The target is a UrcA family protein from Hoeflea.

Target sequence: MKKLIAATALATLFATSAFAEGVQEYNRTAMETMAEGDTAVVDIMMDAEGNDREDADFQARWDAATPEQQAKLRDTCARGIEEKVEFSETGAARCKIVTEN

Starting binder sequence: GLEELKKRQKKLKERLDKAIEKDDVEDVVDIAKEYQILIEGYRKYVRLVRQGKLSKEESYEVVHAVNLLNRTYKKIKKYLEEVAASN

Predicted structure:
């Protein structure tokens, strides 16, 4: 009984694309807020829709960023970590990398 | 408003913790439905943040609430996945 109830809930409640789109919008908004509105810094991590950059695209954008932009992204990430705000699983992992280096 | 959403979210989180502890799967599913309503309720505030129509303090408040809501929703999904996979 419990297994069937859980499986049904997963197939119905958690399968909507509308939820995924909302989460992406929230992720972008959260990073913009931590970046104090600096969208150029946020664009290194994700597109305007809140989709995380692919790894190669992120690396290229990070490598092309000025030292000031890199410092701003590190500050953005540090602020997010301090505020316990996840941007996304990918964003959180990248933030850990750039603040540890 | 935003304060009403935050109150409802806090009460649902307390209910969720108890439901998981008791392994009350039906209540966890009901709570998940309530969380979907909360997610939709926050959508307009998230857009106001992006439009710059909220103060910095209000923007942080919205972002923090939604981040916690998203993490809690993932916790619900993980719990249900574990129940569905259990023997």
């Amino acid at each position: 009984m419990k297994k069937l109830i859980a499986a049904t809930a997963l197939a119905t409640l958690f399968a909507t694309s509308a939820f995924a789109e909302g989460v992406q919008e929230y992720n972008r908004t959260a990073m913009e807020t931590m970046a104090e509105g600096d969208t150029a810094v946020v664009d290194i991590m994700m597109d305007a829709e809140g989709n995380d950059r692919e790894d190669a695209d992120f690396q290229a954008r990070w490598d092309a960023a000025t030292p000031e932009q890199q410092a701003k992204l590190r500050d953005t990430c540090a602020r997010g970590i301090e505020e316990k705000v996840e941007f996304s699983e990918t964003g959180a992992a990248r933030c850990k990398i750039v603040t540890e280096n | 408003g935003l304060e009403e959403l935050k109150k409802r979210q806090k009460k649902l989180k307390e209910r969720l913790d108890k439901a998981i502890e008791k392994d009350d799967v039906e209540d966890v599913v009901d709570i998940a439905k309530e969380y979907q309503i909360l997610i939709e309720g926050y959508r307009k505030y998230v857009r106001l943040v992006r439009q710059g129509k909220l103060s910095k303090e209000e923007s942080y408040e919205v972002v923090h609430a939604v981040n916690l809501l998203n993490r809690t929703y993932k916790k619900i999904k993980k719990y249900l996945e574990e129940v569905a996979a259990s023997n």

All structures and outcomes here are computed predictions, untested by experiment.

## Variant 1: R50K

Binder Arg50, in helix 2, rests against target Thr29 and forms a salt bridge with Glu32, close to the like charge of Arg28. Checked in silico, R50K looks like a wash, and the starting design remains the baseline. Lysine keeps the Thr29 contact without the salt bridge, suggesting that this particular pairing is dispensable.

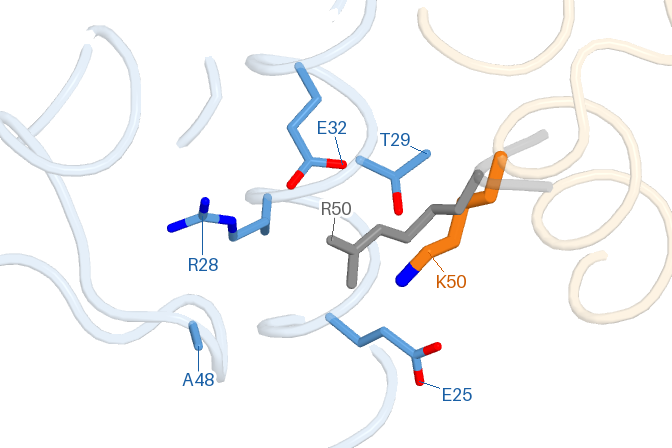
R50K, with the old side chain gray, the new one orange, and target Glu25, Arg28, Thr29, Glu32 and Ala48 blue. Dashes in these pictures mark polar contacts in a single prediction; the text counts only contacts that most of the models share.

## Variant 2: V46R

Binder Val46, in helix 2, lies against target Tyr26 and Thr29. V46R probably impairs binding as modelled, and is dropped. Arginine trades that packing for a hydrogen bond to the target's Gly22 backbone, while binder Ile39 loses Tyr26 and binder Arg43 loses its salt bridge to Glu25. A long, charged side chain seems to unsettle the local packing.

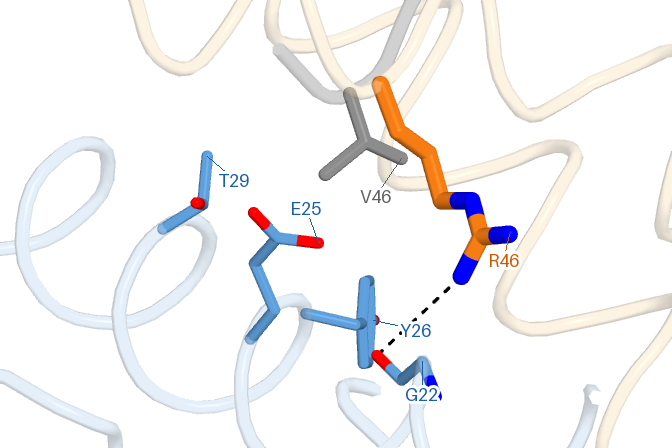
V46R with target Gly22, Glu25, Tyr26 and Thr29.

## Variant 3: V25I

Binder Val25, early in helix 2, contacts target Lys2, Ile5 and Ala6. Evaluated computationally, V25I neither helps nor hurts binding, so valine stays. Isoleucine meets the same residues while binder Glu26 loses touch with Ile5, and the extra carbon apparently adds little.

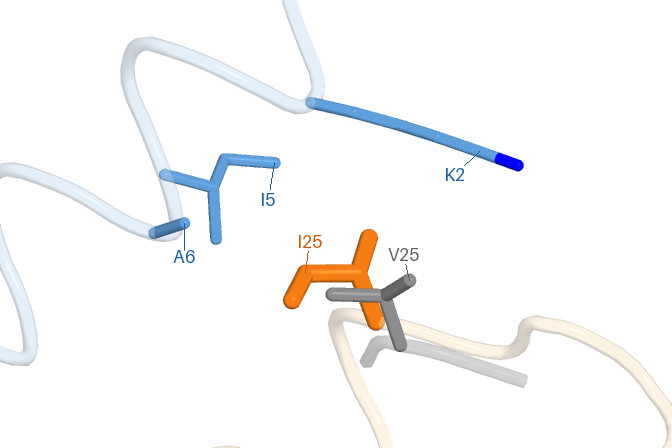
V25I with target Lys2, Ile5 and Ala6.

## Variant 4: R50W

R50W puts a bulky aromatic in place of the binder arginine that meets target Thr29 and Glu32. In silico it looks like a large downgrade, and it is discarded. No reliable bound arrangement emerges, so contacts cannot explain the result, though losing a flexible, positive side chain may matter.

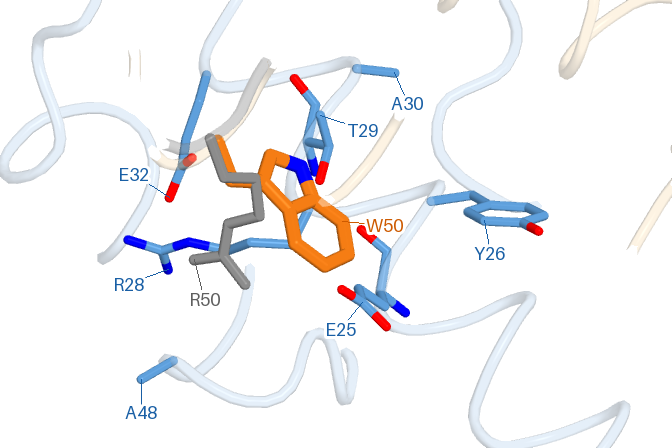
R50W laid onto the earlier design's pose, with target residues including Arg28, Thr29 and Glu32.

## Variant 5: N70I

Binder Asn70, in helix 3, only grazes target Val23 and Tyr26. N70I is predicted to improve binding and joins the baseline. Isoleucine packs against target Val23 and Glu86, and binder Arg50 gains a hydrogen bond to the target's Ala48 backbone. A hydrocarbon side chain likely suits the nonpolar Val23 better than a polar amide does.

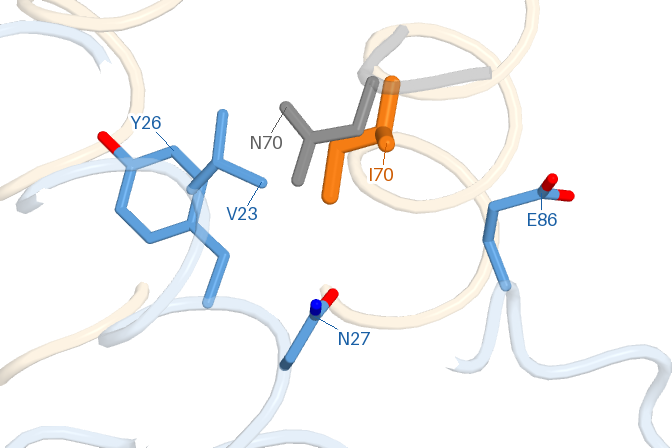
N70I with target Val23, Tyr26, Asn27 and Glu86.

## Variant 6: Y73W

Binder Tyr73, in helix 3, sits against target Phe14 and Phe19. Y73W neither helps nor hurts computed binding and is not kept. Tryptophan reaches the same rings, while binder Gln36 loses its hydrogen bond to the target's Leu13 backbone. Tyrosine may already cover this patch adequately.

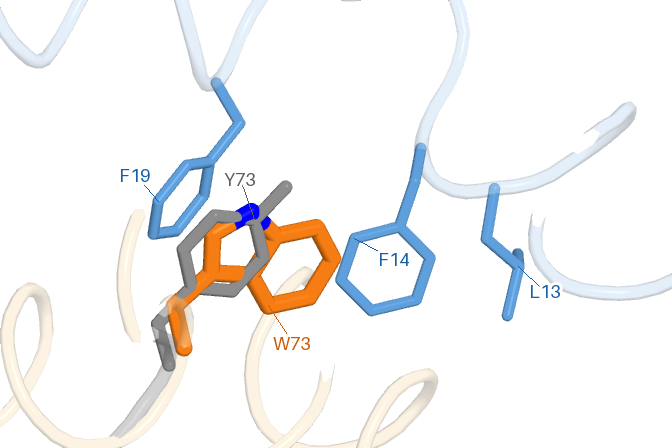
Y73W with target Leu13, Phe14 and Phe19.

## Variant 7: R50V

Binder Arg50 now contacts target Thr29, Glu32 and the Ala48 backbone. Checked in silico, R50V looks like a severe downgrade, so arginine stays. The binder cannot be placed with confidence. Since lysine is tolerated while tryptophan and valine are not, the position seems to need positive charge, flexible reach or both.

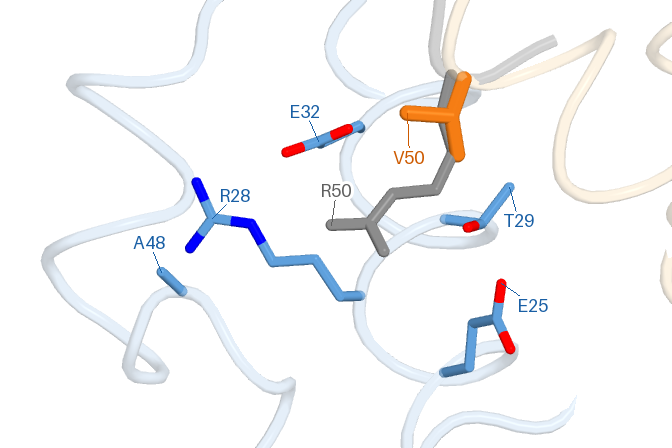
R50V with target Glu25, Arg28, Thr29, Glu32 and Ala48.

## Variant 8: V66P

Binder Val66, within helix 3, leans on target Tyr26. V66P is expected to impair binding and is dropped. Proline still touches Tyr26, but binder Asn67 loses target Val85, and new contacts form elsewhere with target Gly22 and Glu83. Proline lacks the backbone hydrogen that helices use for bonding, so strain is a plausible cause.

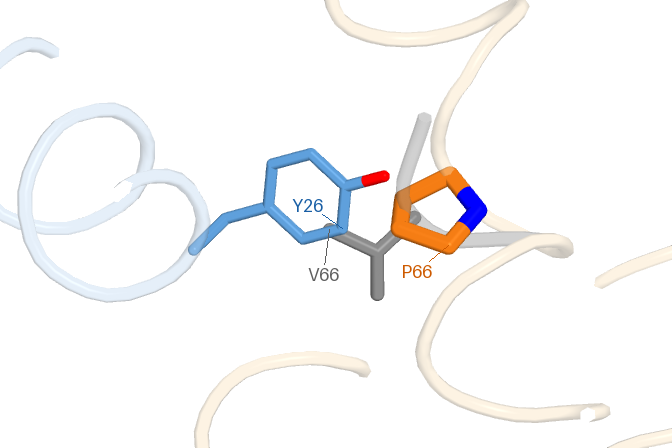
V66P with target Tyr26.

## Variant 9: I70L

Binder Ile70 contacts target Val23 and Glu86. When modelled, I70L neither helps nor hurts binding, and isoleucine is retained. Leucine keeps Glu86 and exchanges Val23 for target Tyr26, apparently an even trade of hydrophobic surface.

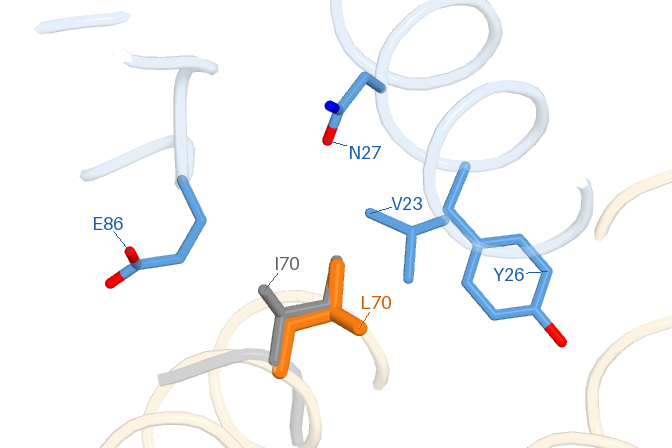
I70L with target Val23, Tyr26, Asn27 and Glu86.

## Variant 10: Y42E

Binder Tyr42, in helix 2, has only glancing contact with target Tyr26. Y42E looks like a wash in silico, leaving the baseline unchanged. Glutamate is just as peripheral, which probably explains why so different a side chain is tolerated.

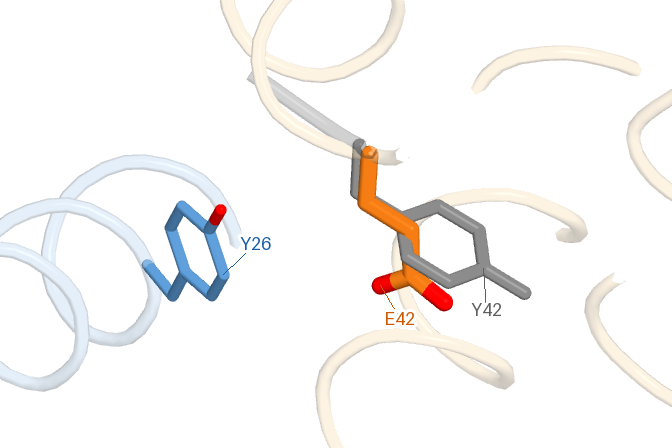
Y42E with target Tyr26.

## Variant 11: I39M

Binder Ile39, in helix 2, packs against target Phe19 and Tyr26, and its backbone hydrogen-bonds to the latter. I39M probably improves binding, according to the prediction, and is carried forward with N70I. Methionine lies along target Phe19, Gly22 and Val23. Binder Arg43 gains contact with target Gly22 and a salt bridge to Glu21, although packing elsewhere on target Thr29 and Phe14 is reduced. The unbranched chain may fit better over the shallow surface at Gly22.

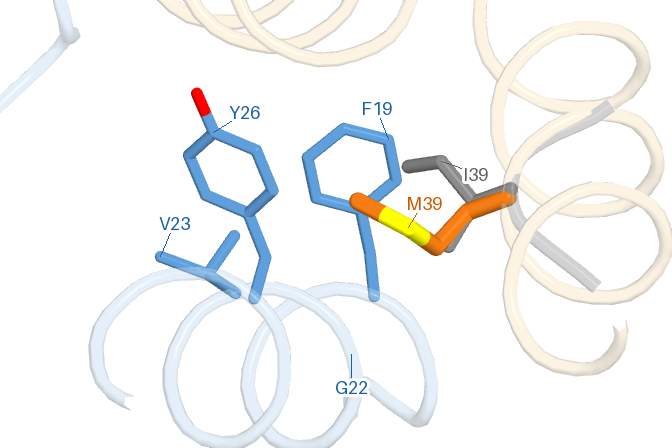
I39M with target Phe19, Gly22, Val23 and Tyr26.

## Variant 12: M39Y

Binder Met39 spans target Phe19, Gly22 and Val23. Evaluated computationally, M39Y hurts binding, so methionine stays. Tyrosine keeps Phe19 and Gly22 and hydrogen-bonds to the Gly22 and Val23 backbone, but binder Arg43 loses its hold on target Glu21 and Gly22. The rigid ring may cost its neighbor more than the new bonds return.

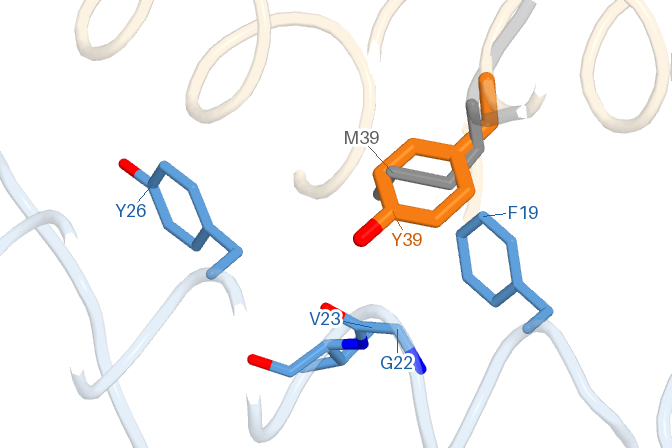
M39Y with target Phe19, Gly22, Val23 and Tyr26.

## Variant 13: V66A

V66A shortens the binder valine that touches target Tyr26. In silico it looks neutral, and it is not adopted. The pose shifts, bringing the alanine and binder Val46 onto target Phe19 and Val23 while some packing at target Lys2, Ala6 and Gly22 disappears. These changes may cancel, and alanine, unlike proline, suits a helix.

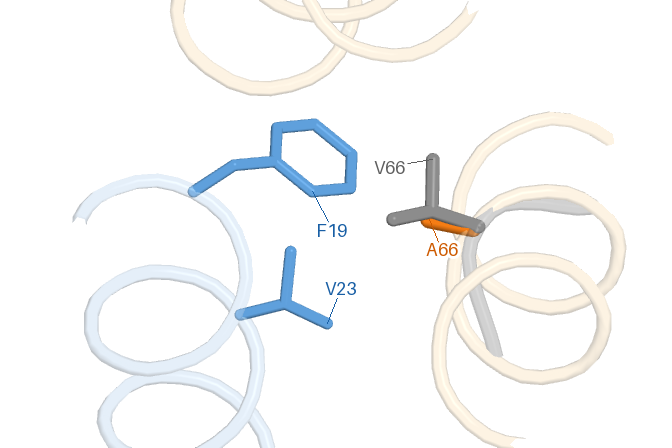
V66A with target Phe19 and Val23, the old binder laid onto the new pose.

## Variant 14: S86Y

Binder Ser86, in the terminal loop, hydrogen-bonds through its backbone to target Lys3. S86Y probably makes no difference to modelled binding and is set aside. Tyrosine scarcely reaches Lys3 and the bond is gone, suggesting that this position contributes little.

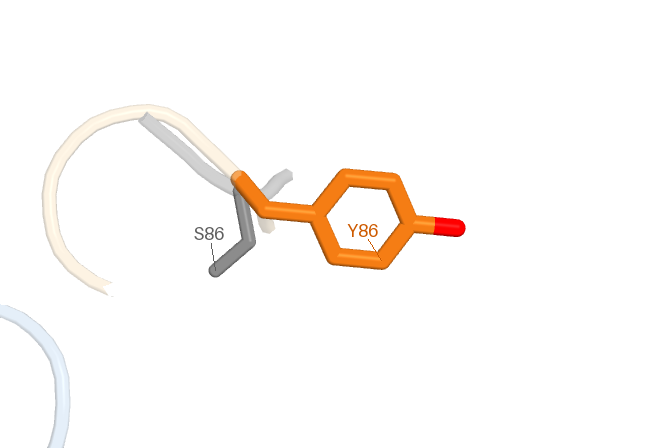
S86Y, with no target residue close enough to be drawn.

## Variant 15: V46L

In the current baseline, binder Val46 touches target Glu25 and Thr29. V46L greatly helps predicted binding and enters the baseline. Leucine keeps both contacts and adds target Tyr26. Binder Arg50 regains Thr29 and binder Asn67 packs against Tyr26, although hydrogen bonds between that tyrosine and binder Val63 and Asn67 are lost. Leucine likely fills space that valine leaves open, without the charge arginine brings here.

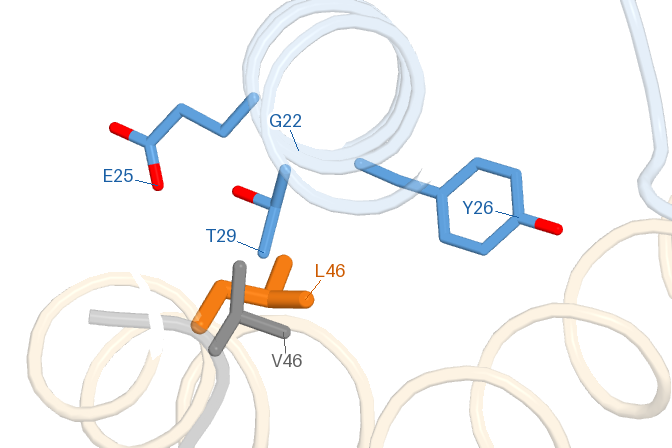
V46L with target Gly22, Glu25, Tyr26 and Thr29.

## Variant 16: V83E

Binder Val83, late in helix 3, contacts target Lys2 and Ala6. Checked in silico, V83E looks like a wash and is not kept. Glutamate preserves both contacts but forms no salt bridge with the lysine, so its charge seems to go unused.

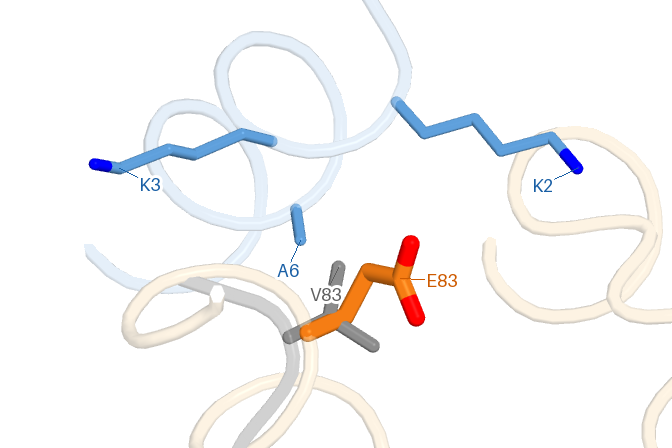
V83E with target Lys2, Lys3 and Ala6.

## Variant 17: K77Y

Binder Lys77, in helix 3, lies against target Phe14. K77Y is expected to make no difference to binding, and the baseline stands. Tyrosine keeps Phe14 and adds target Leu10. That gain may be offset as binder Val63 loses target Tyr26 and binder Asn67 loses its hydrogen bond to the target's Glu86 backbone.

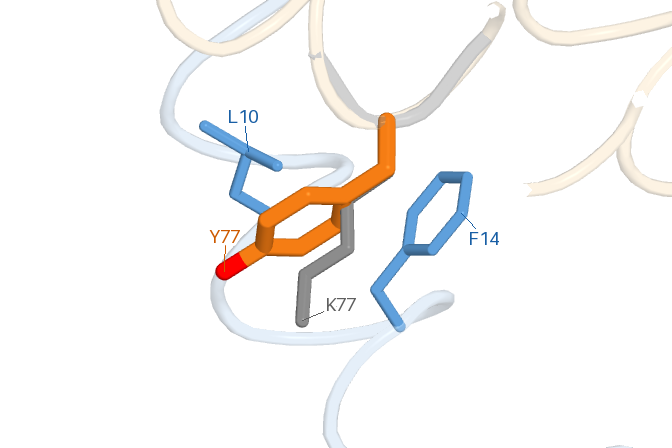
K77Y with target Leu10 and Phe14.

## Variant 18: Y73F

Y73F removes the hydroxyl from the binder ring that meets target Phe14 and Phe19. It neither helps nor hurts computed binding, so tyrosine stays. Phenylalanine holds both partners, though the same Val63 and Asn67 contacts lapse as with K77Y. The hydroxyl appears unnecessary for this aromatic packing.

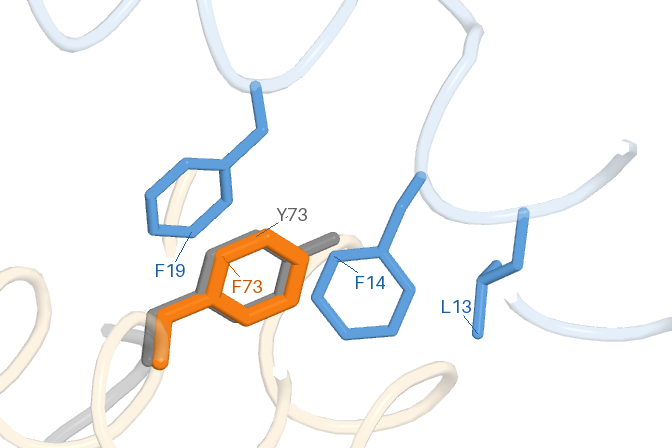
Y73F with target Leu13, Phe14 and Phe19.

## Variant 19: R47K

Binder Arg47, in helix 2, forms a salt bridge with target Glu25. In silico, R47K looks like an even swap, and it is not adopted. Lysine maintains the bridge, so either positive side chain seems to serve.

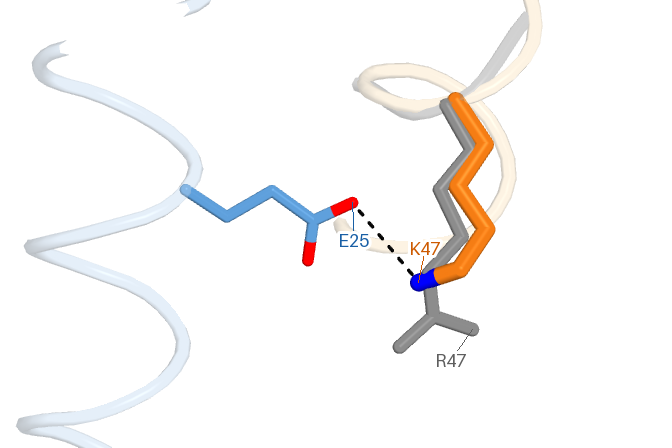
R47K with target Glu25.

## What the target wants

The best design overall is I39M/V46L/N70I, predicted to bind far better than the start.

Final binder sequence: GLEELKKRQKKLKERLDKAIEKDDVEDVVDIAKEYQILMEGYRKYLRLVRQGKLSKEESYEVVHAVNLLIRTYKKIKKYLEEVAASN

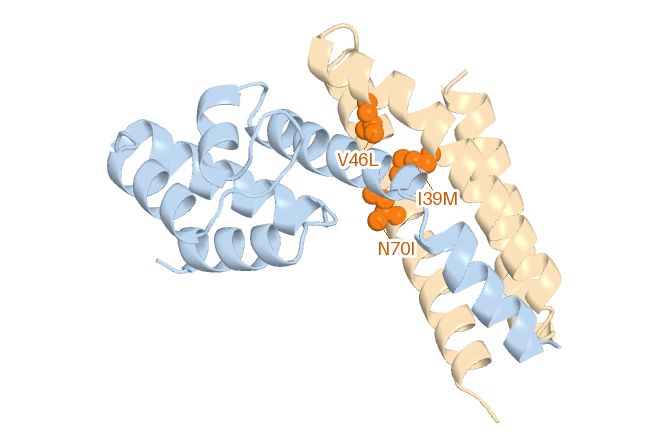
The final complex, with the target pale blue, the binder pale orange and the I39M/V46L/N70I side chains as orange spheres.

The predictions favor nonpolar side chains fitted to the target helix from Phe19 to Thr29. On the binder, that means leucine at 46, the largest gain, flexible methionine at 39, and isoleucine or leucine at 70. Beside this patch they favor positive residues: arginine or lysine at 50, with Arg43 and either residue at 47 pairing with nearby target glutamates. Any of the aromatics tried at binder position 73 covers target Phe14 and Phe19. Binder Tyr60, Val63, Asn67 and Leu80 also line the modelled interface, but their preferences are untested.

The substitutions tried at binder positions 25, 42, 77, 83 and 86 offer no predicted gain. The predictions argue against arginine at 46, tyrosine at 39 and proline at 66, and most strongly against valine or tryptophan at 50.